# Side-chain changes in a minibinder against eIF5A

Target, eukaryotic translation initiation factor 5A (eIF5A) from Plasmodiophoridae: MADESSENASKMTPIKAGSLKKGGYLQIKGHPCKIMSMSTSKTGKHGHAKMNIVGVDVLTSKKYEDMTPTSHTVMVPIVTKTEFQVIDIADGYVHIMDEDGTPIEDVKLPEDELGTQIQEAFEAGDKDVLVTVLQAPEGEDANQANWVRMIVSFKTVGQ

Starting design, a 63-residue minibinder: DINDERIISQFIRFFDYFVRYRARRRRRRRRGNRRYDRRREAERREKILRRIFRIMRRLLQQQ

A model of the two together, with the target as the first chain:
């Protein structure tokens, strides 16, 4: 029998909240977060244990908190960092080619010092520029979440 | 065989990117960059092509 849910499993993985670990990932209010702290509390004689979880969004560095029962199913985002060679920089976007050879043209050039350094290294033209792209899902629902890509660092290599 | 199909698919995707890139540059030249240095644009296209070939060669070596 075909597993119809497998089409969307690549963005997030369901897990019981009680199985989460500090330093791991958790989707908090639709944001892919790295778990910074966790505490457990019990509420009354008949209540389930609840976890207070503090995470930092890997894309924005904003802090988010969630309180969830340890028996509750939560989503763990798939977060990757991958190095890609820059093909071109045009209109504030960086063009890369994924591992299958598919062009990706919608990765924003950072607007800060990092973006300036990438632009300058690319315009020098004497070395290949490789960017490290962080990829994580944005959204609460695994079926409706969208991949977000962000450049977090770069290096140059000889041609 | 599976490597051949993967390589062919990569070439098709590369060709599609390059065709779209050339179309975008032609439109810019017509709209407001008329008389822009054709030699510089040709050099840019060649550099892009060479980068793509280095990427493709690296992928072939990882088979």
């Amino acid at each position: 029998m075909a597993d119809e849910s497998s089409e969307n499993a690549s963005k997030m993985t369901p897990i019981k909240a009680g199985s989460l670990k500090k330093g791991g990932y958790l989707q908090i209010k639709g944001h892919p977060c790295k778990i910074m702290s966790m505490s457990t509390s019990k509420t009354g004689k008949h209540g389930h244990a609840k976890m207070n979880i503090v995470g930092v969004d890997v894309l924005t560095s904003k802090k988010y908190e969630d309180m969830t029962p340890t028996s509750h199913t939560v989503m763990v985002p798939i977060v990757t960092k991958t190095e890609f060679q820059v093909i071109d920089i045009a209109d504030g976007y960086v063009h890369i080619m994924d591992e299958d050879g598919t062009p990706i043209e919608d990765v924003k050039l950072p607007e800060d010092e990092l973006g300036t350094q990438i632009q300058e290294a690319f315009e020098a033209g004497d070395k290949d520029v490789l960017v490290t792209v962080l990829q994580a899902p944005e959204g609460e629902d695994a079926n409706q979440a969208n991949w977000v890509r962000m450049i977090v660092s770069f290096k140059t290599v000889g041609q | 065989d599976i490597n051949d199909e993967r390589i062919i698919s990569q070439f098709i995707r590369f060709f599609d990117y390059f065709v779209r890139y050339r179309a975008r540059r032609r439109r810019r030249r017509r709209r407001g960059n008329r008389r822009y240095d054709r030699r510089r644009e040709a050099e840019r296209r060649e550099k892009i092509l060479r980068r793509i070939f280095r990427i493709m060669r690296r992928l072939l070596q990882q088979q």

The site is built mainly from strands and loops. It combines nonpolar target side chains (Ile87, Met97, Pro103, Phe122) with acidic ones (Asp88, Asp91, Asp100, Glu105, Asp128), and two arginine-rich binder helices lie against it. Throughout, residues numbered 85 or higher are the target's, and lower numbers are the binder's.

All structures and binding effects here come from calculation, not experiment. Each trial modifies the working design, the best so far, and is compared with it.

## 1. R6Y/R13L/R28H

R6Y/R13L/R28H is predicted to bind worse than the starting design. On the binder's first helix, Arg6 and Arg28 form salt bridges with the target's Asp100 and Asp91, while Arg13 hydrogen-bonds to Thr102 and the Asp100 backbone. The variant cannot be placed reliably, but shedding positive charge beside an acidic surface is a plausible cause.

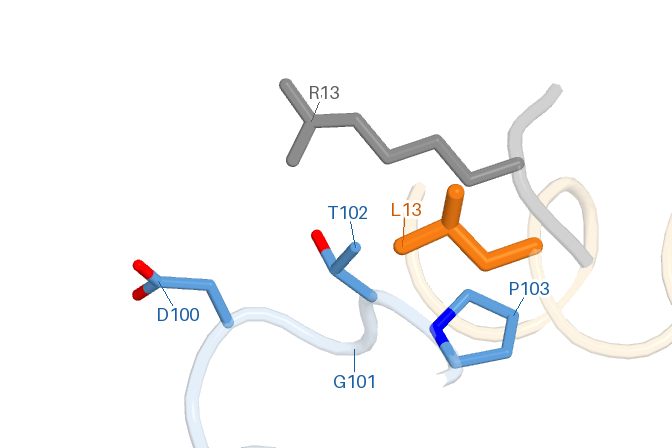
R13L near target Asp100, Gly101 and Thr102, with the old side chain gray, the new one orange and target residues blue. In every panel, a dashed line is a polar contact in that particular model; the discussion ignores those that don't recur across predictions.

## 2. Q10A/Y17L

Q10A/Y17L scores about level with the working design and is not kept. Alanine gives up Gln10's hydrogen bond to the target's Asp100 backbone. Leucine loses Tyr17's hydrogen bond to His95 but packs against Met97 and Pro103. Nearby, binder Arg20 loses its salt bridge to Glu105, while Arg13 gains packing on Asp100 and Gly101. New packing may offset the lost polar contacts.

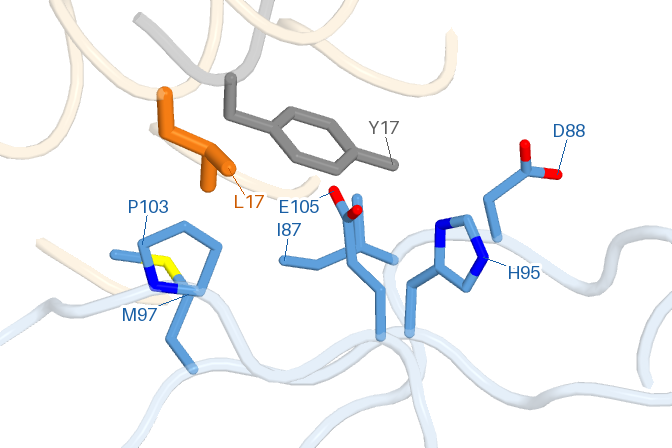
Y17L with target His95, Met97, Pro103 and Glu105.

## 3. R13Y/R51A

The calculation strongly disfavors R13Y/R51A. Arg51, on the second helix, hydrogen-bonds to the target's Ile87 backbone and lies against Ile87 and Phe122. Alanine is too short for either role, and Arg13's hydrogen bonds are put at risk simultaneously. No dependable model of the complex emerges.

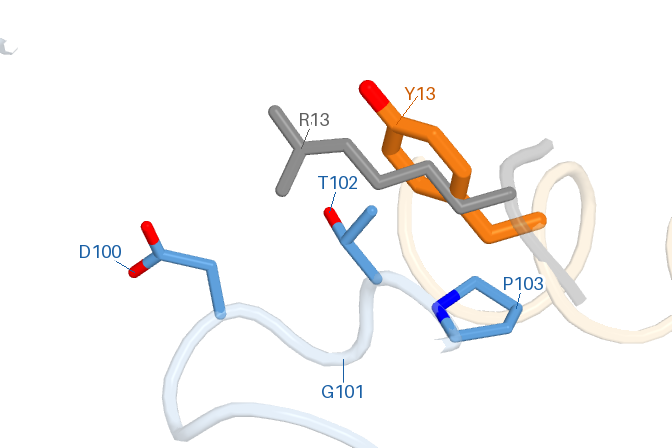
R13Y beside target residues Asp100 to Pro103.

## 4. Y17W/Y21L/R44E

Y17W/Y21L/R44E scores below the working design. Tyr17 sits among the target's Ile87, His95, Pro103 and Glu105, whereas Tyr21 only grazes Asp88. Arg44 pairs with Asp88 and hydrogen-bonds to the Ile89 backbone. Glutamate there could repel Asp88, although the binding position is uncertain and the changes cannot be separated.

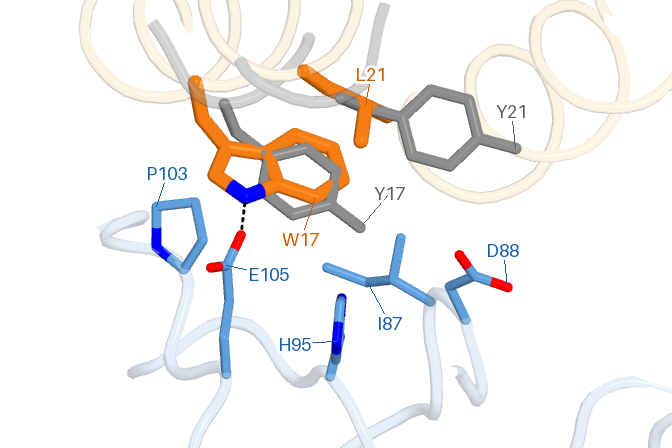
Y17W and Y21L near target Ile87, Asp88, His95 and Glu105.

## 5. R13Y

R13Y alone is predicted to destabilize the complex, and its placement is unresolved. A rigid, neutral ring probably substitutes poorly for a flexible cation beside the target's Asp100 and Thr102. The penalty is smaller than in trial 3, which suggests that R51A adds a cost of its own there.

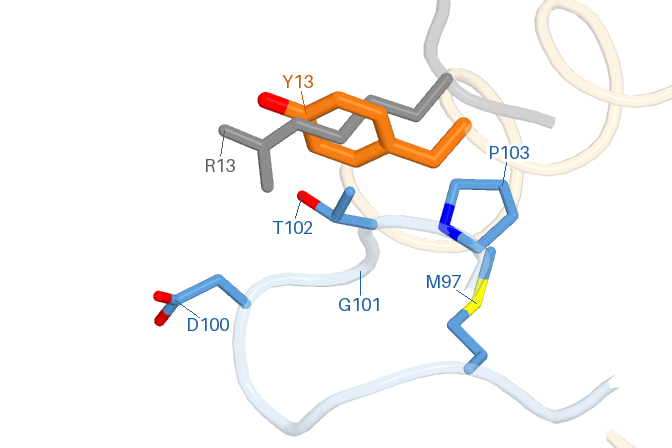
R13Y with target Met97, Asp100 and Thr102.

## 6. R24A/R51M/R58S

R24A/R51M/R58S is predicted to bind much worse, with no trustworthy bound structure. The replaced arginines supply a salt bridge to Glu105 (Arg24), a hydrogen bond to the Ile87 backbone (Arg51) and another to Gln85 (Arg58). Methionine retains a long nonpolar chain but cannot donate a hydrogen bond. The polar losses on both helices may add up.

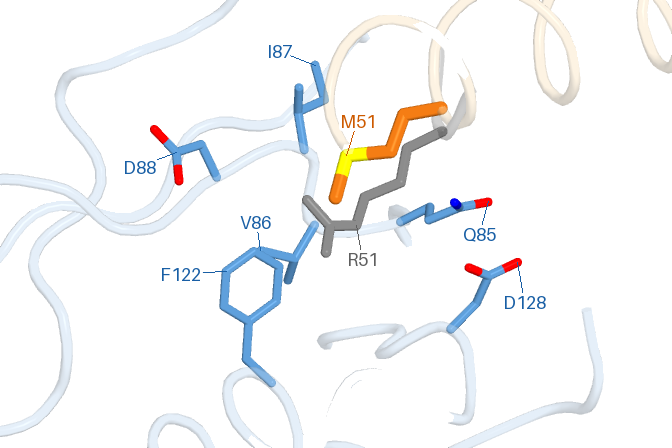
R51M, with the variant overlaid on the earlier design's pose, near target Ile87 and Phe122.

## 7. R6M/Y21L

R6M/Y21L leaves predicted binding essentially unchanged and is not adopted. Met6 makes no lasting contact in place of Arg6's salt bridge to Asp100, and Leu21 brushes Asp88 just as the tyrosine does. That salt bridge appears dispensable, perhaps because it lies at the edge of the interface, where water competes for charges.

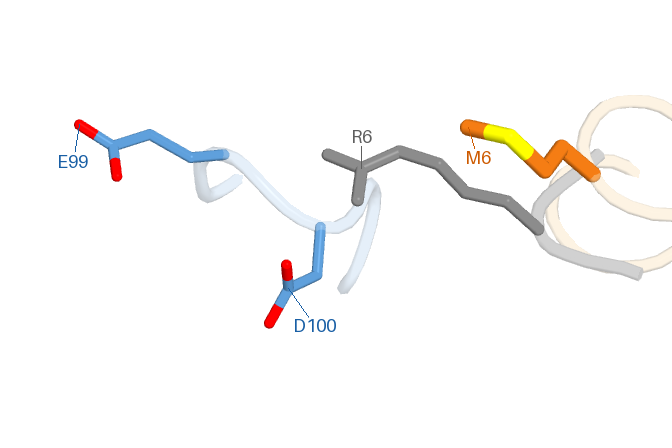
R6M beside target Glu99 and Asp100.

## 8. Y17K/R58M

Y17K/R58M is disfavored by the calculation. Lysine replaces Tyr17's ring with a charge near the target's nonpolar Ile87 and Pro103, and methionine cannot reproduce Arg58's hydrogen bond to Gln85. Leucine's tolerance in trial 2 hints that position 17 prefers nonpolar packing, but without a settled pose either change could be responsible.

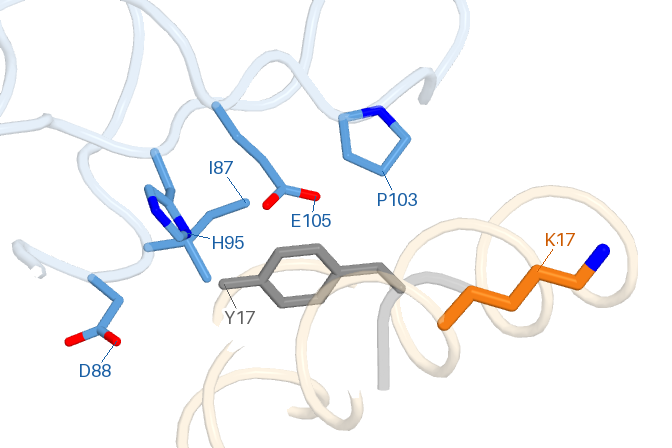
Y17K, with the variant superimposed on the earlier design's pose, near target Ile87, His95 and Pro103.

## 9. R51L/R54Y

R51L/R54Y scores far below the working design. Leucine cannot make Arg51's hydrogen bond to the Ile87 backbone, and tyrosine cannot form Arg54's salt bridge with Asp128. The model does not locate the binder with confidence, so the likely explanation, loss of neighboring polar anchors on the second helix, remains an inference.

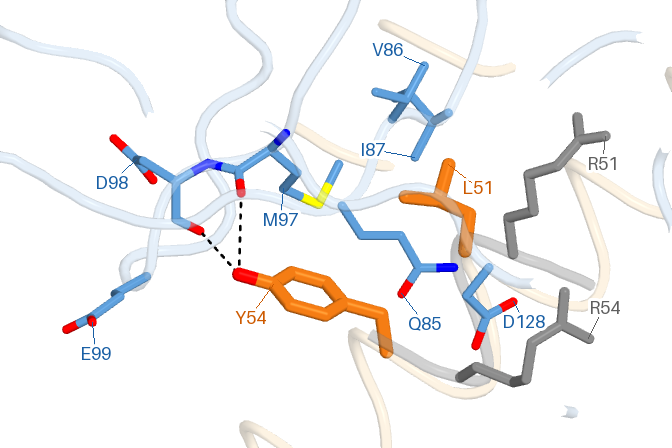
R51L and R54Y with target Gln85, Ile87 and Asp128.

## 10. R13T/R44K/I55P

R13T/R44K/I55P is predicted to destabilize the complex severely. Threonine lacks Arg13's reach toward Asp100 and Thr102, and lysine keeps Arg44's charge with fewer hydrogen-bonding options. Ile55 packs against the target's Gln85 and Met97, and proline there would be expected to disrupt the helix. Any of these could contribute, and no clear binding mode is found.

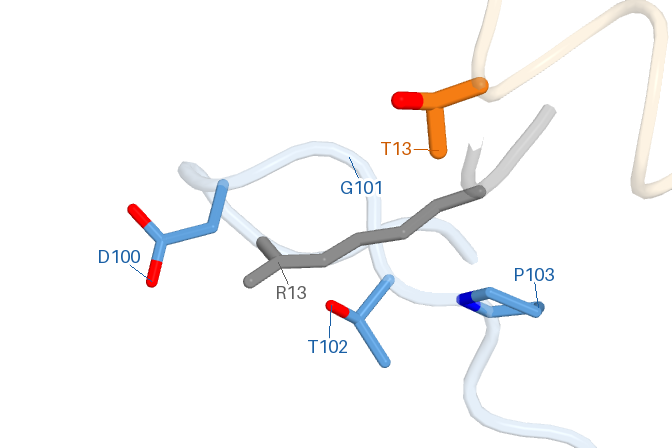
R13T near target Asp100, Gly101 and Thr102.

## 11. R6V/R51M

R6V/R51M is predicted to bind worse, and its orientation on the target is doubtful. Because Arg6's salt bridge to Asp100 seems expendable in trial 7, suspicion falls on the loss of Arg51's hydrogen bond to the Ile87 backbone. Valine is a weaker helix former than methionine, however, so position 6 may share the cost.

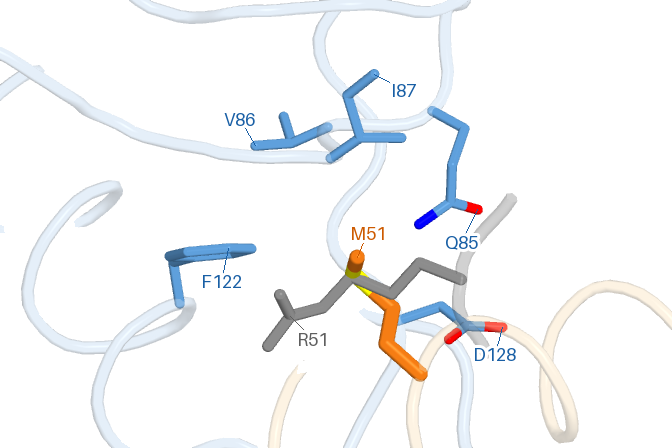
R51M beside target Val86, Ile87 and Phe122.

## 12. R51H/I55Y

R51H/I55Y is heavily disfavored and yields no reliable complex. Histidine is shorter than Arg51 and mostly uncharged, so it may not reach the Ile87 backbone. Tyrosine may also crowd the space where Ile55 meets the target's Gln85 and Met97.

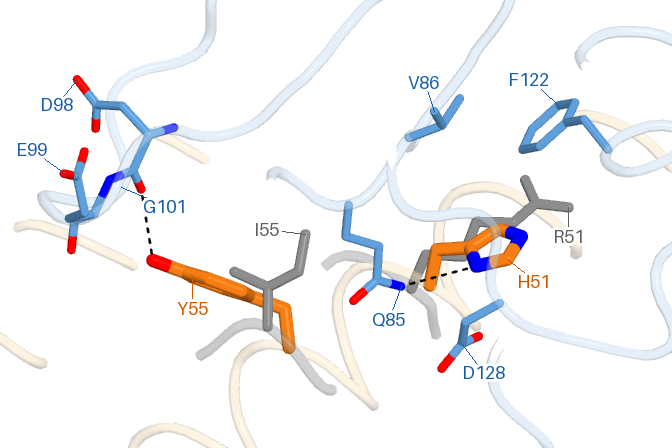
R51H and I55Y with target Gln85, Val86 and Phe122.

## 13. R13K

R13K is predicted to bind better and becomes the working design. Lys13 keeps the hydrogen bond and packing with the target's Thr102, gives up the bond to the Asp100 backbone and adds packing on Gly101. Unlike leucine, tyrosine and threonine, it preserves a long, positively charged chain. Its slimmer tip may fit more closely, though the contacts do not fully explain its advantage over arginine.

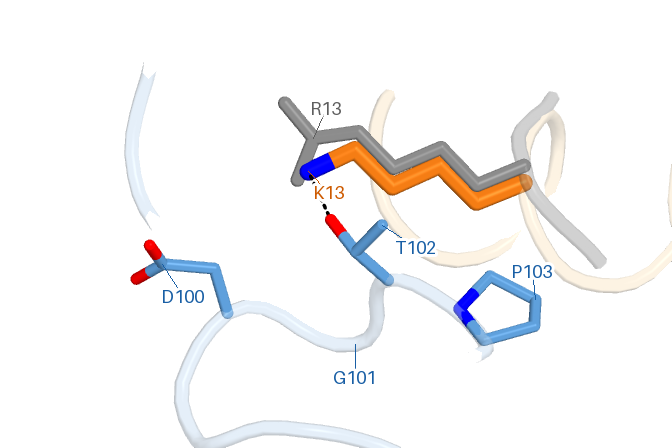
R13K alongside target Asp100, Gly101 and Thr102.

## 14. F14W/R58W

F14W/R58W is predicted to stabilize the complex greatly, and both changes are carried forward. Phe14 packs on the target's Met97 and Gly101. The larger Trp14 spans Ile87, Met97 and Pro103 and hydrogen-bonds to the Gly101 backbone, which phenylalanine's ring cannot do. Trp58 loses the arginine's bond to Gln85 and has no persistent contact.

Elsewhere, binder Lys13 gains packing on Pro103, and Met56 on Met97 and Gly101, while Tyr17 leaves Ile87 and Arg54 leaves Gln159. Trp14 is the likelier source of the gain, but neither change is tested alone.

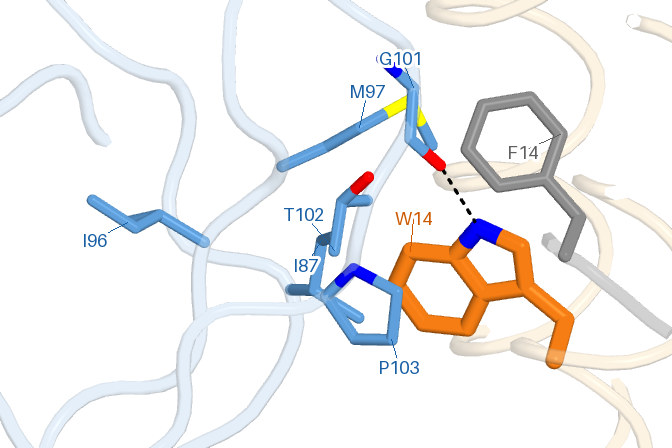
F14W with target Ile87, Met97, Gly101 and Pro103.

## 15. Q10S/I52E/R54Y

Q10S/I52E/R54Y falls far below the working design in the calculation. Ile52 rests on the target's Ile87 and Met97, so glutamate would bring a charge into the nonpolar center of an acidic site. Arg54's salt bridge to Asp128 and Gln10's bond to the Asp100 backbone are also at stake. With the pose undetermined, their shares are unknown.

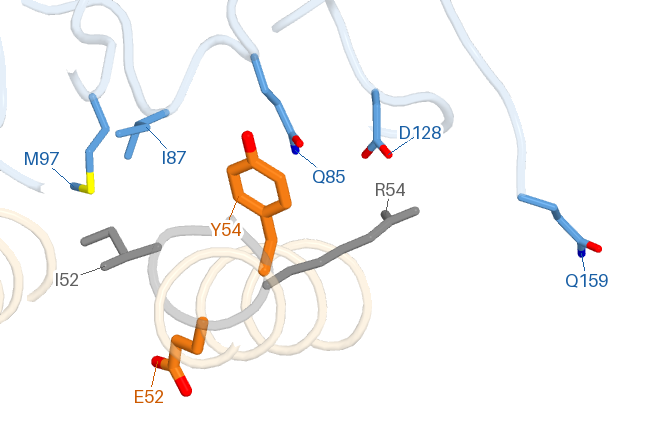
R54Y and I52E near target Ile87, Met97 and Asp128.

## 16. Q10A/Y17L/I52V

Q10A/Y17L/I52V scores above the working design and replaces it. Ala10 still touches Gly101, and Leu17 packs on His95 and Pro103, though the hydrogen bonds at both positions are lost. Val52 retains contact with Ile87 and Met97. Binder Trp14 now also reaches His95 and Ile96, and Tyr21 reaches Ala90, while Arg24 parts from Glu105 and Leu59 from Met97.

Smaller neighbors may let the tryptophan settle more fully. Q10A/Y17L is neutral in trial 2, so the gain could reflect I52V, the altered background or both.

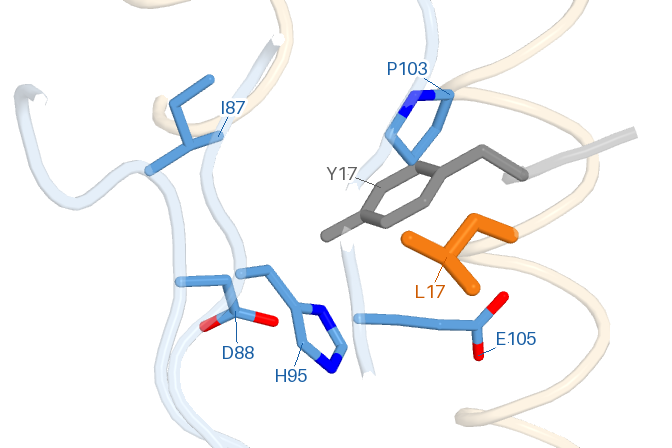
Y17L beside target Ile87, His95 and Pro103.

## 17. F18H

F18H makes no appreciable difference to predicted binding and is set aside. Neither phenylalanine nor histidine at this first-helix position holds a contact with the target, which probably explains why a more polar ring is tolerated.

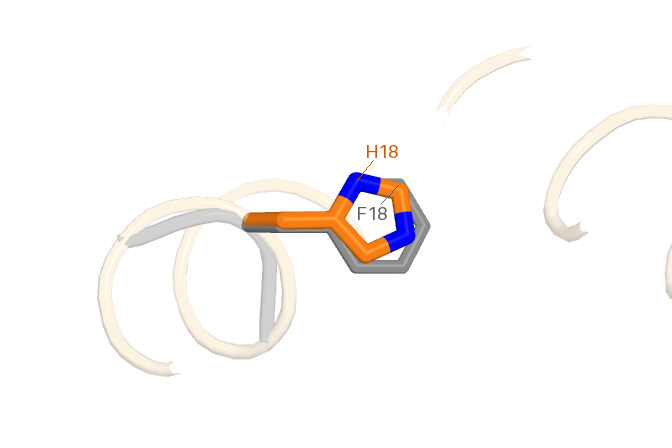
F18H, with no target residue close enough to be drawn.

## 18. R40A/R45L/R50A

R40A/R45L/R50A scores much the same as the working design, which stays in place. These second-helix positions do not consistently touch the target before or after the change. Arginines therefore seem to matter through specific contacts more than through the binder's overall charge.

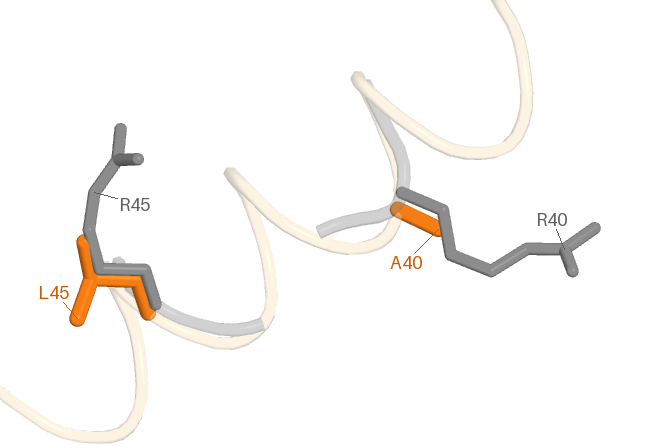
R40A and R45L, with no target residue near enough to show.

## 19. L59I

L59I is neither favored nor disfavored by the calculation and is not retained. Both side chains pack against the target's Glu99, and their equal size and similar nonpolar character plausibly make them interchangeable here.

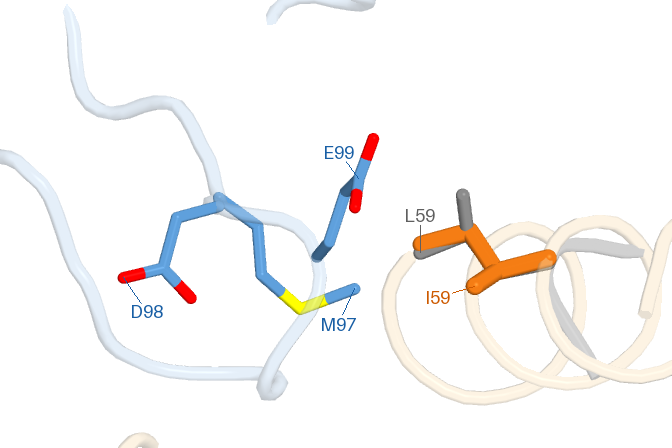
L59I with target Met97, Asp98 and Glu99.

## The best design and what the target favors

The best design comes from trial 16 and carries Q10A/R13K/F14W/Y17L/I52V/R58W. It is predicted to bind far better than the starting design, with a confidently modelled interface.

Final design: DINDERIISAFIKWFDLFVRYRARRRRRRRRGNRRYDRRREAERREKILRRVFRIMRWLLQQQ

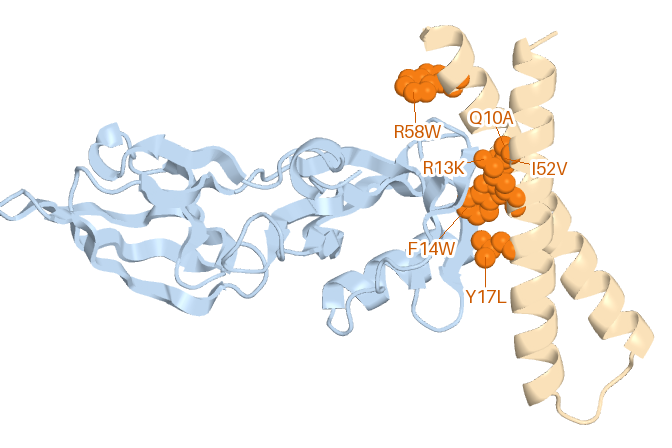
The whole final complex, with the target pale blue, the binder pale orange and side chains that differ from the start as orange spheres.

The predictions favor a nonpolar center bordered by well-placed positive charges. Binder Trp14 covers the target's Ile87, His95, Ile96, Met97 and Pro103 while hydrogen-bonding to the Gly101 backbone. Around it, the favored design has a small residue at position 10 and aliphatic side chains at 17, 48, 52, 55 and 56. Tyr21 extends the interface toward Ala90, Asp91 and Glu105.

At the border, lysine is the best residue tried at position 13, against Thr102. Arg51 binds the Ile87 backbone and packs on Phe122, and every variant replacing it is disfavored, though always alongside other changes. Salt bridges join Arg20 to Glu105, Arg24 to Asp91, Arg44 to Asp88 and Arg54 to Asp128. Positions 6, 18, 40, 45, 50 and 59 appear more permissive.

Largely on the evidence of combined changes, the calculations argue against neutral residues at 13 and 51, acids at 44 and 52, lysine at 17, and proline or tyrosine at 55.